Client: The target is UPF0342 protein BT9727_0768 from Bacillus thuringiensis subsp. konkukian. The site is a mostly helical surface with a short loop, and the binder is an antibody Fv.

Target sequence: MTKNIHDVAYELQKAIAENDDFKTLKESYAAVQADAASKNLFDEFRTMQLSLQQKMMQGQEITEEDNQQAQEVVVRIQQDAKITKLMETEQRLNVVIGDVNKIIMKPLEELYSAQQQA

Starting binder: VH: EVQLLESGGGLVQPGGSLRLSCAASGFDLLFYYMSWVRQAPGKGLEWVSSIWAYLGSTYYADSVKGRFTISRDNSKNTLYLQMNSLRAEDTAVYYCARDGLGEEEVLFGLGVWGQGTTVTVSS VL: QAVLTQPASLSASPGASASLTCTLRSGINVGKKSIYWYQQKPGSPPQYLLRYSSESDKQQGSGVPSRFSGSKDASANAGILLISGLQSEDEADYYCMIRHKMSFVFGGGTKLTVL

Predicted structure:
């Protein structure tokens, strides 16, 4: 019996939606969004991280001002229990999704590895 | 007091595998970029790999790409380096180091270092 | 062509000054790079000393004495670590480093001997 790839993918989507870390992510995200101070701080953190990543990718130097701004934001982030829970949950779900991606890519990885051995 | 402690080094044959661990204490790994740096006997320092513990973005030196995998388990506050297809030239002391947002010590440089763990790749 | 070049060794007397150079490869402008410096004593891990980008953009490592300082020589395309008032405990290997995107590049290191 040949399985339809898209039907199996929808089963995976359902399993992800029922995953405990995903449920916790929804709750923690809602808690952050419902508190204006936490929401603004988390937005500030994400904007800062994207800016620093862009500077590094473009070969721009990170300045002492960048470092001081980042330190100030991270200290506040660490003191916010809603944001800390959100970040921990995002990290755990990232690991789960990463594991799933490895499984999905395995056939292609095996094909290309076999050709490199030849 | 911020500390990093590496473990998992040892003697391994070429082509073998080894997993290094770096236990962090005194800070939450989640908020930092972490790196592995190695030093071959009598040689200088060579950066190996880095990871942002929060979102898991990873970076590798060309000499180890495809053979080494950096990872972390934030619930254990621990950094890992999985080393596969080991070669004689991978023989070194491996240090873990904290990059990033150290308040008074380092602007996105390697400000906190562990004591190192020795990997020897020999027949 | 090494990205960062350091002299292999340097000797100086107690109380004198040592000037350790870190020369960047052609095509990399020292004026646009932060230069990080590390000290390593035998049997020990490296320790962060300082970062220098400019006089208005620099950082001293925690607990690092003020007799350690950074500068740049634009004409030589080099970062410089100056150690004044040399003490016997300053005998160590010294590495420079730059960040290149998300990578780090180290110099080959200078062994400083205090005679």
């Amino acid at each position: 019996m040949t399985k339809n790839i898209h039907d199996v993918a929808y089963e995976l989507q359902k399993a992800i939606a029922e995953n405990d870390d995903f449920k916790t992510l929804k709750e923690s995200y809602a808690a952050v969004q419902a508190d204006a101070a936490s929401k603004n701080l988390f937005d500030e953190f994400r904007t800062m991280q994207l800016s620093l990543q862009q500077k590094m990718m473009q070969g721009q130097e990170i300045t002492e001002e960048d470092n001081q701004q980042a330190q100030e934001v991270v200290v506040r982030i660490q003191q916010d229990a809603k944001i800390t829970k959100l970040m921990e949950t995002e990290q755990r779900l990232n690991v789960v999704i990463g594991d799933v991606n490895k499984i999905i890519m395995k056939p292609l990885e095996e094909l290309y590895s076999a050709q490199q051995q030849a | 007091e911020v500390q990093l402690l590496e473990s998992g080094g040892g003697l391994v044959q070429p082509g073998g595998s080894l997993r290094l661990s770096c236990a962090a204490s005194g800070f939450d790994l989640l908020f930092y970029y972490m790196s592995w740096v190695r030093q071959a006997p009598g040689k200088g320092l060579e950066w190996v790999s880095s990871i942002w513990a929060y979102l898991g973005s990873t970076y590798y030196a060309d000499s180890v790409k495809g053979r080494f995998t950096i990872s972390r388990d934030n619930s254990k506050n621990t950094l890992y380096l999985q080393m596969n297809s080991l070669r004689a030239e991978d023989t070194a002391v491996y240090y873990c180091a904290r990059d990033g947002l150290g308040e008074e010590e380092v602007l996105f440089g390697l400000g906190v270092w562990g004591q190192g763990t020795t990997v020897t790749v020999s027949s | 062509q090494a990205v960062l070049t350091q002299p292999a060794s340097l000797s100086a007397s107690p109380g004198a000054s040592a000037s350790l150079t870190c020369t960047l490869r052609s095509g990399i402008n020292v004026g646009k790079k932060s230069i990080y410096w590390y000290q390593q004593k035998p049997g020990s891990p490296p320790q962060y000393l300082l970062r220098y980008s400019s006089e208005s953009d620099k950082q001293q490592g925690s607990g690092v004495p003020s007799r350690f300082s950074g500068s740049k020589d634009a004409s030589a395309n080099a970062g410089i670590l100056l150690i004044s008032g040399l003490q016997s405990e300053d005998e160590a290997d010294y590495y420079c480093m730059i960040r290149h995107k998300m990578s780090f590049v180290f110099g080959g290191g200078t062994k400083l001997t205090v005679l």

Consultant: None of these binders has been made or tested, so all structures and outcomes are predictions. H: and L: mark the binder's heavy and light chains, each numbered sequentially. Target residues have no prefix. Each candidate is compared with the template, the best design so far.

Client: In CDR-H1, H:F31 rests against V74, I77, Q78 and M87. What is the expected effect of H:F31Y on binding?

Consultant: It is expected to enhance binding, and the edit enters the template. Tyrosine keeps those partners and adds F45, while H:W52 gains L52, Q53 and M56. The gain may reflect a better overall seating of the heavy chain.

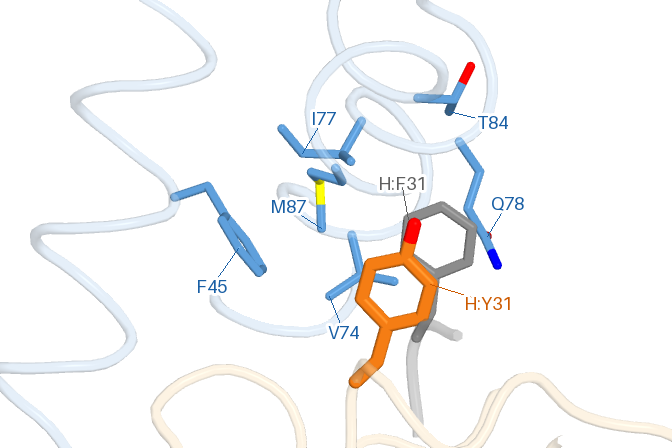
H:F31Y near F45, V74 and M87, with the old side chain gray, the new one orange and target residues blue. In every panel, a dashed line is a polar contact in that particular model; a bond that most other predictions lack is treated as absent in the text.

Client: H:Y31 now covers that patch, and H:L55 in CDR-H2 touches Q49, L50 and Q53. Which way does binding move with H:Y31F+H:L55G?

Consultant: Sharply downward, in the prediction. The pose shifts, H:F31 misses F45, and glycine only grazes E90. Lost packing is a plausible cause, but this candidate cannot separate the edits.

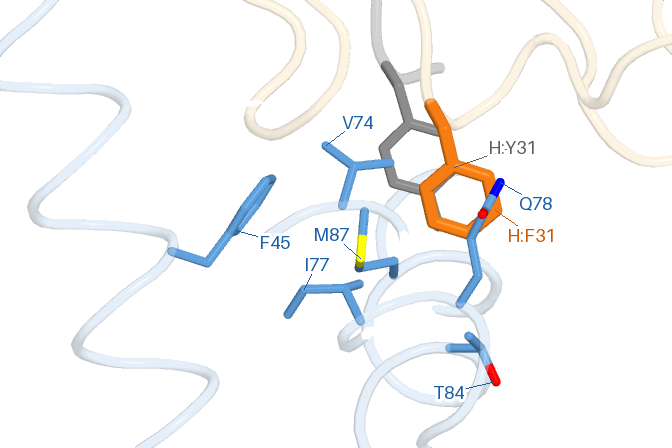
H:Y31F beside F45, V74, I77 and M87.

Client: L:D57 in CDR-L2 sits near E64, another negative charge. How does binding shift, if at all, with L:D57K?

Consultant: Predicted binding shifts far downward. Lysine finds no lasting partner, and H:Y31 loses F45 and M87. Reversing a charge does not guarantee a salt bridge, though the local contacts don't explain so large a drop.

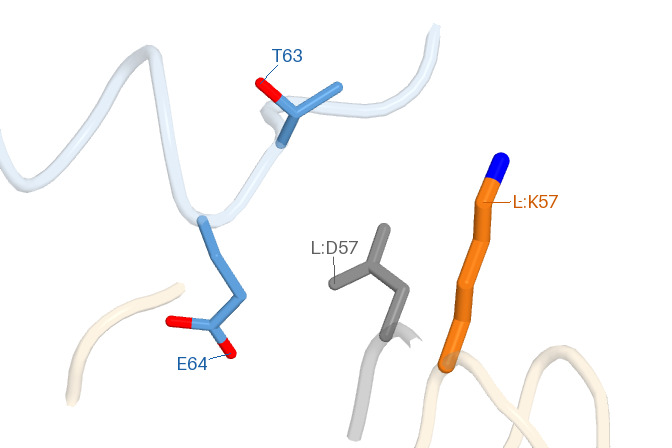
L:D57K with T63 and E64.

Client: H:S57 in CDR-H2 hydrogen-bonds to Q53. Is H:S57Q expected to increase affinity?

Consultant: No; it probably lowers predicted affinity. Glutamine keeps the bond, but H:L30 loses M87 and H:Y31 loses F45 and I77. Accommodating the longer side chain may displace CDR-H1.

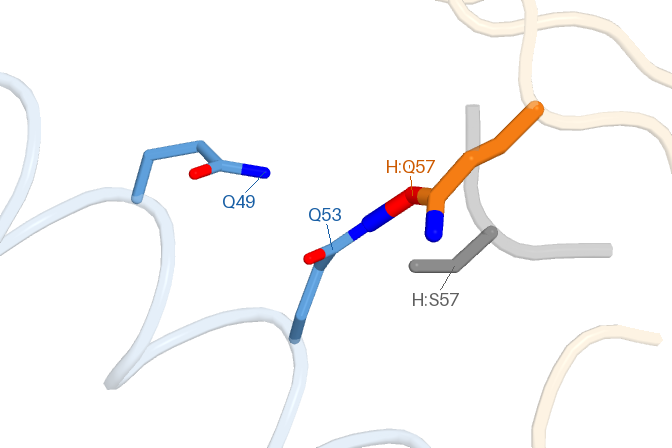
H:S57Q with Q49 and Q53.

Client: H:L30 in CDR-H1 lies against M87 and Q91, and the backbone of H:E103 in CDR-H3 bonds to Q71. What effect should I expect from H:L30W+H:E103S?

Consultant: Binding is expected to diminish greatly. The binder cannot be placed reliably, so there are no new contacts to interpret. Tryptophan may be too bulky, but either edit could be responsible.

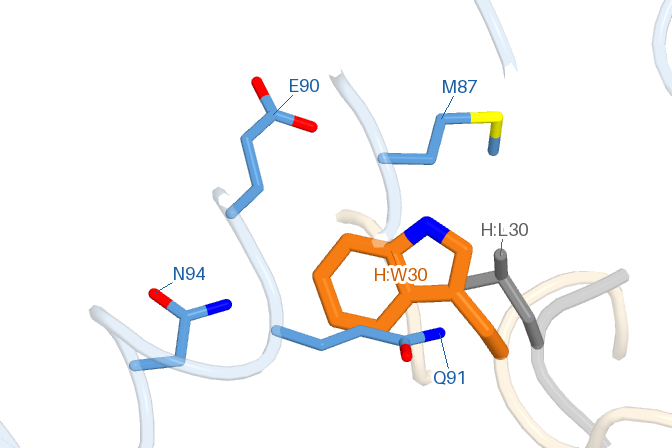
H:L30W with M87, E90, Q91 and N94.

Client: Which direction does binding take with H:L55G alone, replacing the leucine against Q49, L50 and Q53?

Consultant: Steeply downward, as modelled, and no dependable pose emerges. This edit is damaging by itself, probably because glycine removes a packing surface and loosens the loop.

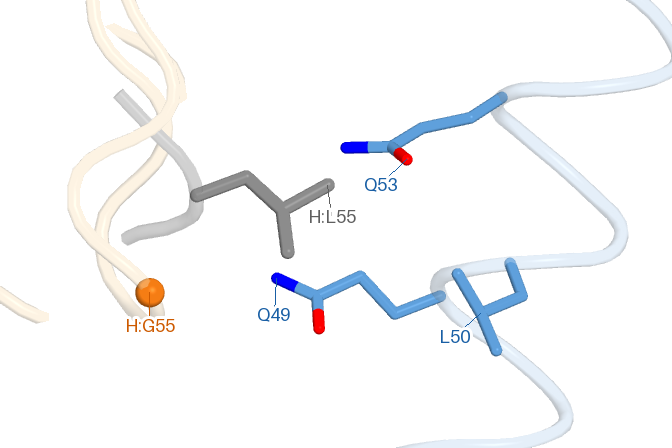
H:L55G with Q49, L50 and Q53.

Client: Back at the aspartate near E64, does binding shift with L:D57Y?

Consultant: It is predicted to shift downward. Tyrosine settles against T63 and E64, but H:Y31 loses F45 and H:W52 loses L52 and Q53. The local gain may come at the expense of the heavy chain's fit.

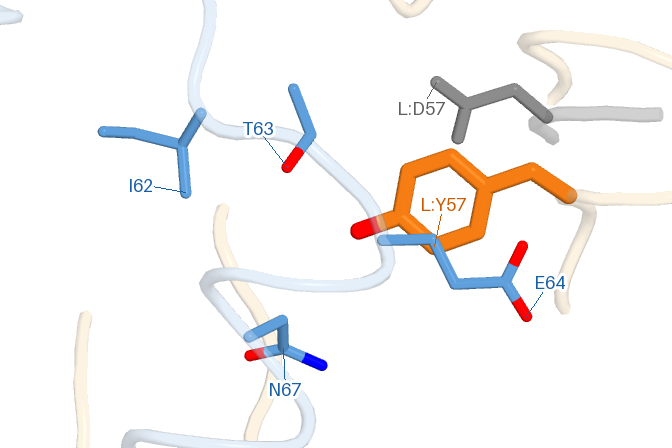
L:D57Y with I62, T63, E64 and N67.

Client: H:Y54 in CDR-H2 contacts F45, M87 and E90, and hydrogen-bonds to R46 and E90. Should H:Y54H increase affinity?

Consultant: No; a decrease is expected. Histidine retains M87 and E90 and bonds to the M87 backbone, but gives up F45 and R46 as the pose moves. The smaller ring seems unable to span both groups of residues.

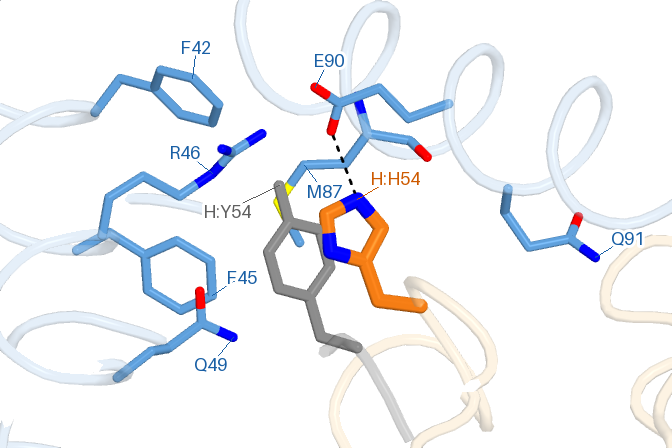
H:Y54H among F45, R46, M87 and E90.

Client: L:D57S puts a small, neutral side chain in place of the aspartate facing E64. What is its expected effect?

Consultant: It is expected to diminish binding. Serine hydrogen-bonds to E61, but the binder repositions, with H:Y31 losing F45 and H:W52 losing L52 and Q53. Lysine, tyrosine and serine all cost heavy-chain contacts, so the aspartate may help set the binder's orientation despite the apparent repulsion.

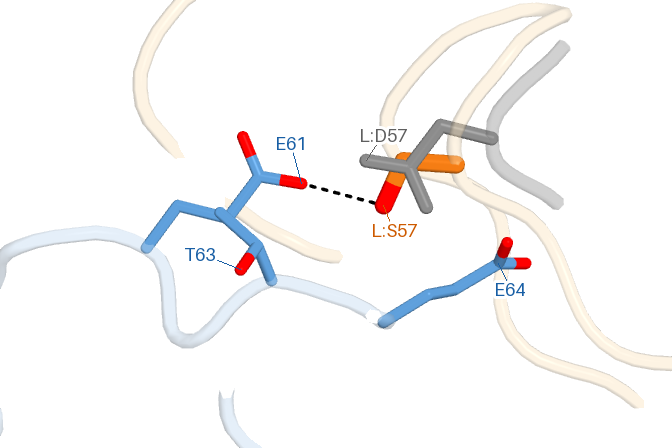
L:D57S with E61, T63 and E64.

Client: H:Y31 occupies the patch around F45 and V74, while H:Y33, also in CDR-H1, touches M56. Where does binding move with H:Y31F+H:Y33F?

Consultant: Predicted binding stays about flat, so the template is unchanged. Both phenylalanines keep the tyrosines' packing partners, including F45. In this combination the rings appear sufficient, so reaching F45 does not strictly require the hydroxyl.

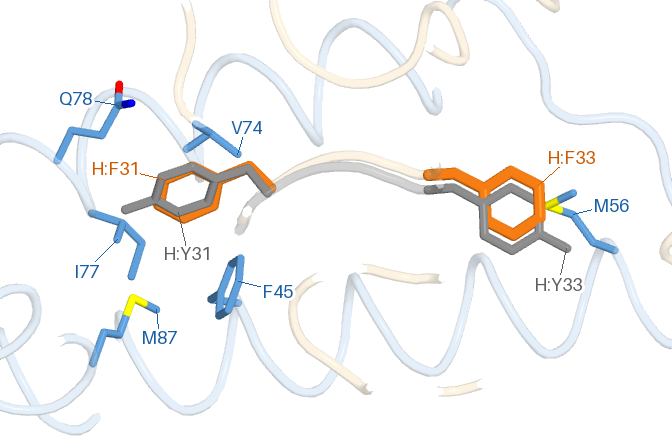
H:Y31F+H:Y33F with F45, M56, V74 and M87.

Client: H:E105 in CDR-H3 hydrogen-bonds to N67 through its backbone. Can you tell me how binding shifts, if at all, with H:E105K?

Consultant: It shifts upward in the prediction, and the edit joins H:F31Y in the template. Lysine lies along E64 and forms a salt bridge with it, while L:R51 loses its own bridge to that residue. H:W52 also gains a bond to Q49, and H:Y54 reaches F42. A positive side chain probably suits this acidic stretch better than a negative one.

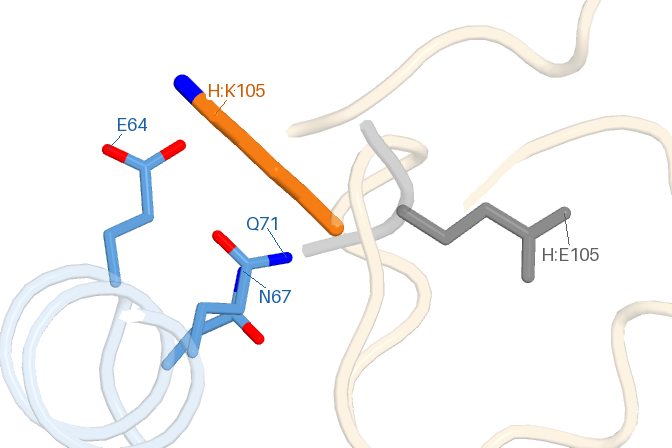
H:E105K with E64, N67 and Q71.

Client: With H:K105 now paired with E64, is H:K105D expected to increase affinity?

Consultant: No; a large decrease is expected. Aspartate makes no persistent contact with the target, and farther away H:L30 loses Q91 and H:Y31 loses M87. Giving up the salt bridge and returning a negative charge to the neighbourhood of E64 is the likely cost.

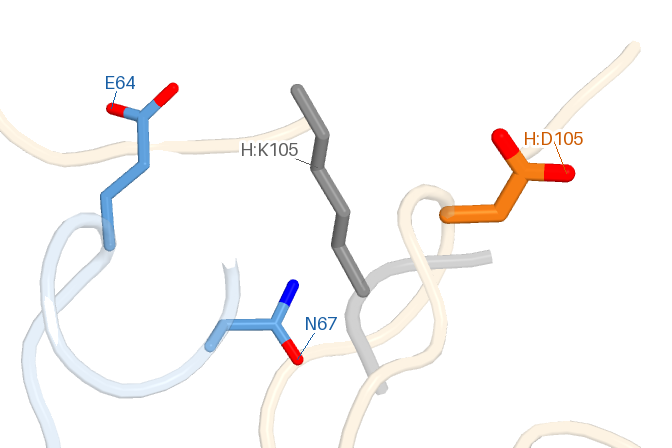
H:K105D with E64 and N67.

Client: In this template, L:K33 in CDR-L1 only brushes E61. What should L:K33R do to binding?

Consultant: It is expected to weaken it. Arginine engages E61 just as lightly, while H:Y54 loses F42, H:L55 loses L50 and H:Y59 loses its bond to Q53. The charge is unchanged, and the contacts at the edited position offer no clear explanation.

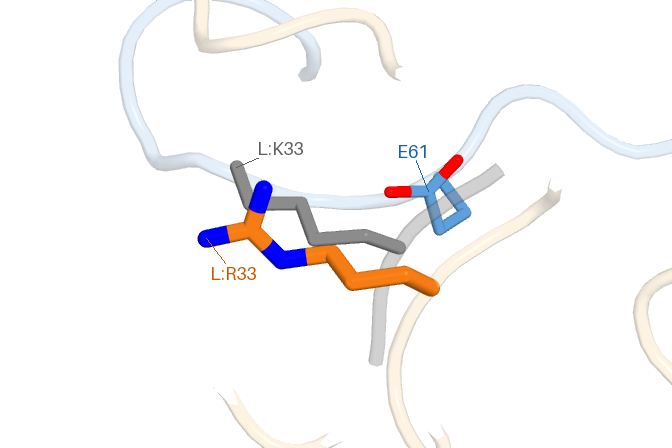
L:K33R beside E61.

Client: H:L55 rests on Q49, L50 and Q53, and H:S57 bonds to Q53. Which way does binding go with H:L55G+H:S57D?

Consultant: Far downward, as computed. Aspartate preserves the Q53 bond, but glycine merely skims R46, and H:Y31 loses F45 and M87. The missing leucine could account for this, given how H:L55G fares alone. The aspartate's own effect is unknown.

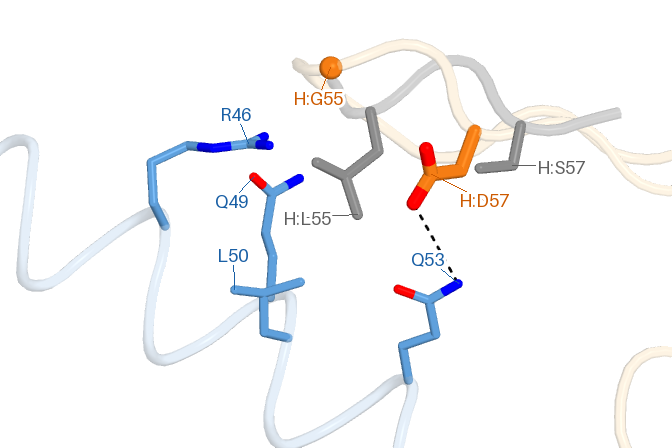
H:L55G+H:S57D with R46, Q49, L50 and Q53.

Client: H:W52 in CDR-H2 hydrogen-bonds to Q49 and covers L52, Q53 and M56. Does binding shift with H:W52H?

Consultant: Predicted binding hardly shifts, and the template keeps tryptophan. Histidine holds the Q49 bond without the packing, while H:Y33 gains a bond to Q53 and H:V106 meets A70. A ring nitrogen that can bond to Q49 may matter more than ring size, or the new contacts may offset the loss.

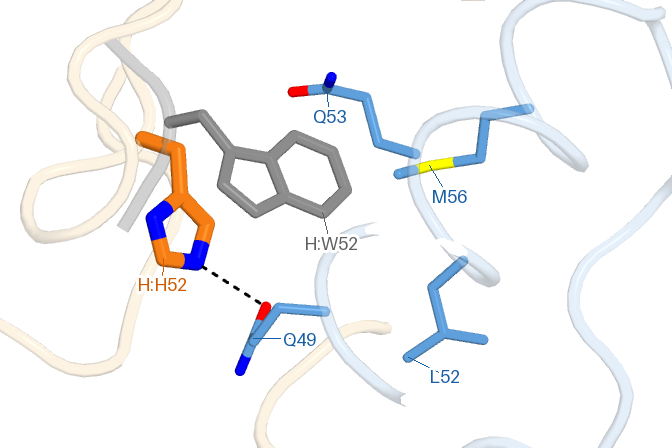
H:W52H with Q49, L52, Q53 and M56.

Client: H:A53 in CDR-H2 just reaches Q49, and H:G102 in CDR-H3 makes a backbone bond to N67. Is H:A53V+H:G102L expected to increase affinity?

Consultant: Yes, an increase is expected, and both edits enter the template. Leucine nestles against A70, Q71 and V74, with its backbone bonded to Q71, while valine has no consistent target partner. The E64 salt bridge passes from H:K105 back to L:R51. Leucine's added cover of the helix is the more visible explanation, but neither edit appears alone, so the credit belongs to the pair.

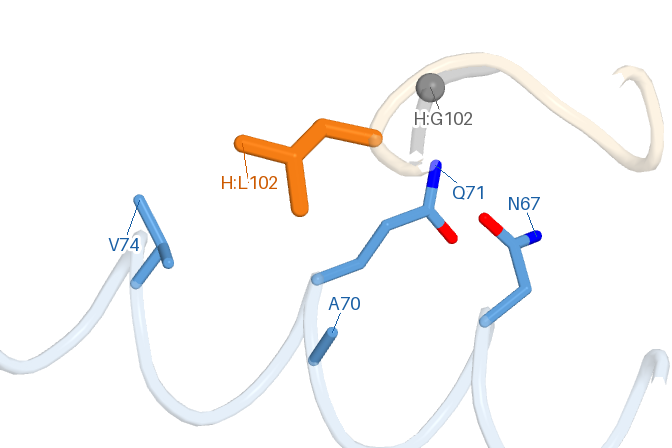
H:G102L with N67, A70, Q71 and V74.

Client: On this template, H:Y31 still contacts F45, V74, I77, Q78 and M87, and H:L55 still contacts Q49, L50 and Q53. What is the expected effect of H:Y31F+H:L55G here?

Consultant: Binding is expected to fall a long way. Phenylalanine misses F45 and I77, glycine has only glancing contact with R46 and E90, and H:L102 loses A70. The edits carried forward apparently cannot compensate, and the loss of H:L55 is again the main suspect.

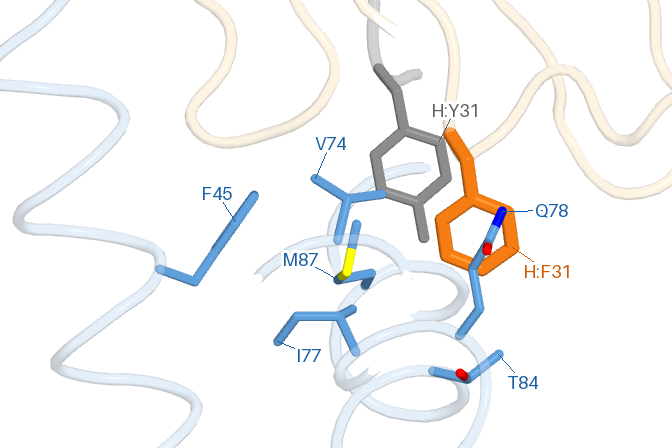
H:Y31F with F45, V74, I77, Q78 and M87.

Client: Which design is best overall?

Consultant: The one carrying H:F31Y+H:A53V+H:G102L+H:E105K, with the light chain unchanged. It is predicted to bind far better than the starting binder, and its interface is modelled with confidence.

Final binder: VH: EVQLLESGGGLVQPGGSLRLSCAASGFDLLYYYMSWVRQAPGKGLEWVSSIWVYLGSTYYADSVKGRFTISRDNSKNTLYLQMNSLRAEDTAVYYCARDGLLEEKVLFGLGVWGQGTTVTVSS VL: QAVLTQPASLSASPGASASLTCTLRSGINVGKKSIYWYQQKPGSPPQYLLRYSSESDKQQGSGVPSRFSGSKDASANAGILLISGLQSEDEADYYCMIRHKMSFVFGGGTKLTVL

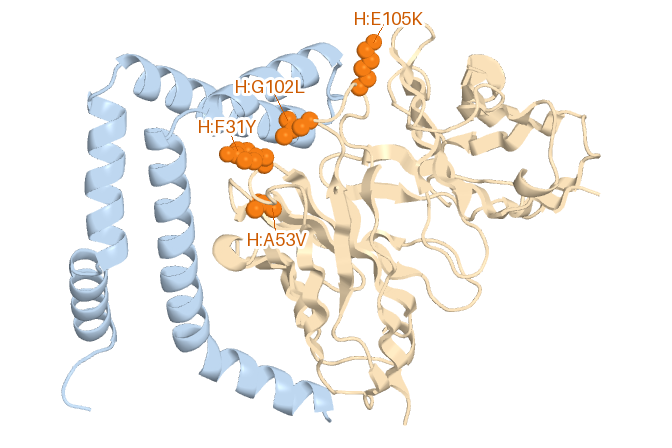
The whole final complex, with the target pale blue, the binder pale orange and the side chains that differ from the start as orange spheres.

Client: So what does this target want from a binder?

Consultant: The predictions favor aromatic and aliphatic heavy-chain side chains against the helices. H:31 takes an aromatic ring among F45, V74, I77 and M87. Tyrosine beats phenylalanine as a single edit, although phenylalanines at both H:31 and H:33 do about as well. H:54 prefers tyrosine to histidine, reaching F45, R46 and M87. Leucine at H:55 covers Q49, L50 and Q53, and leucine at H:102, introduced with H:V53, covers A70, Q71 and V74. H:52 accepts tryptophan or histidine bonded to Q49, and a small serine suffices at H:57 for Q53.

Around the acidic E61 and E64, the predictions favor positive partners: H:K105, L:K33, L:R51 and L:R99. Placement matters, since L:D57 fares better than lysine, tyrosine or serine despite its charge.

They argue most consistently against glycine at H:55, and also against an acid at H:105, arginine at L:33, the pair H:L30W+H:E103S and probably glutamine at H:57.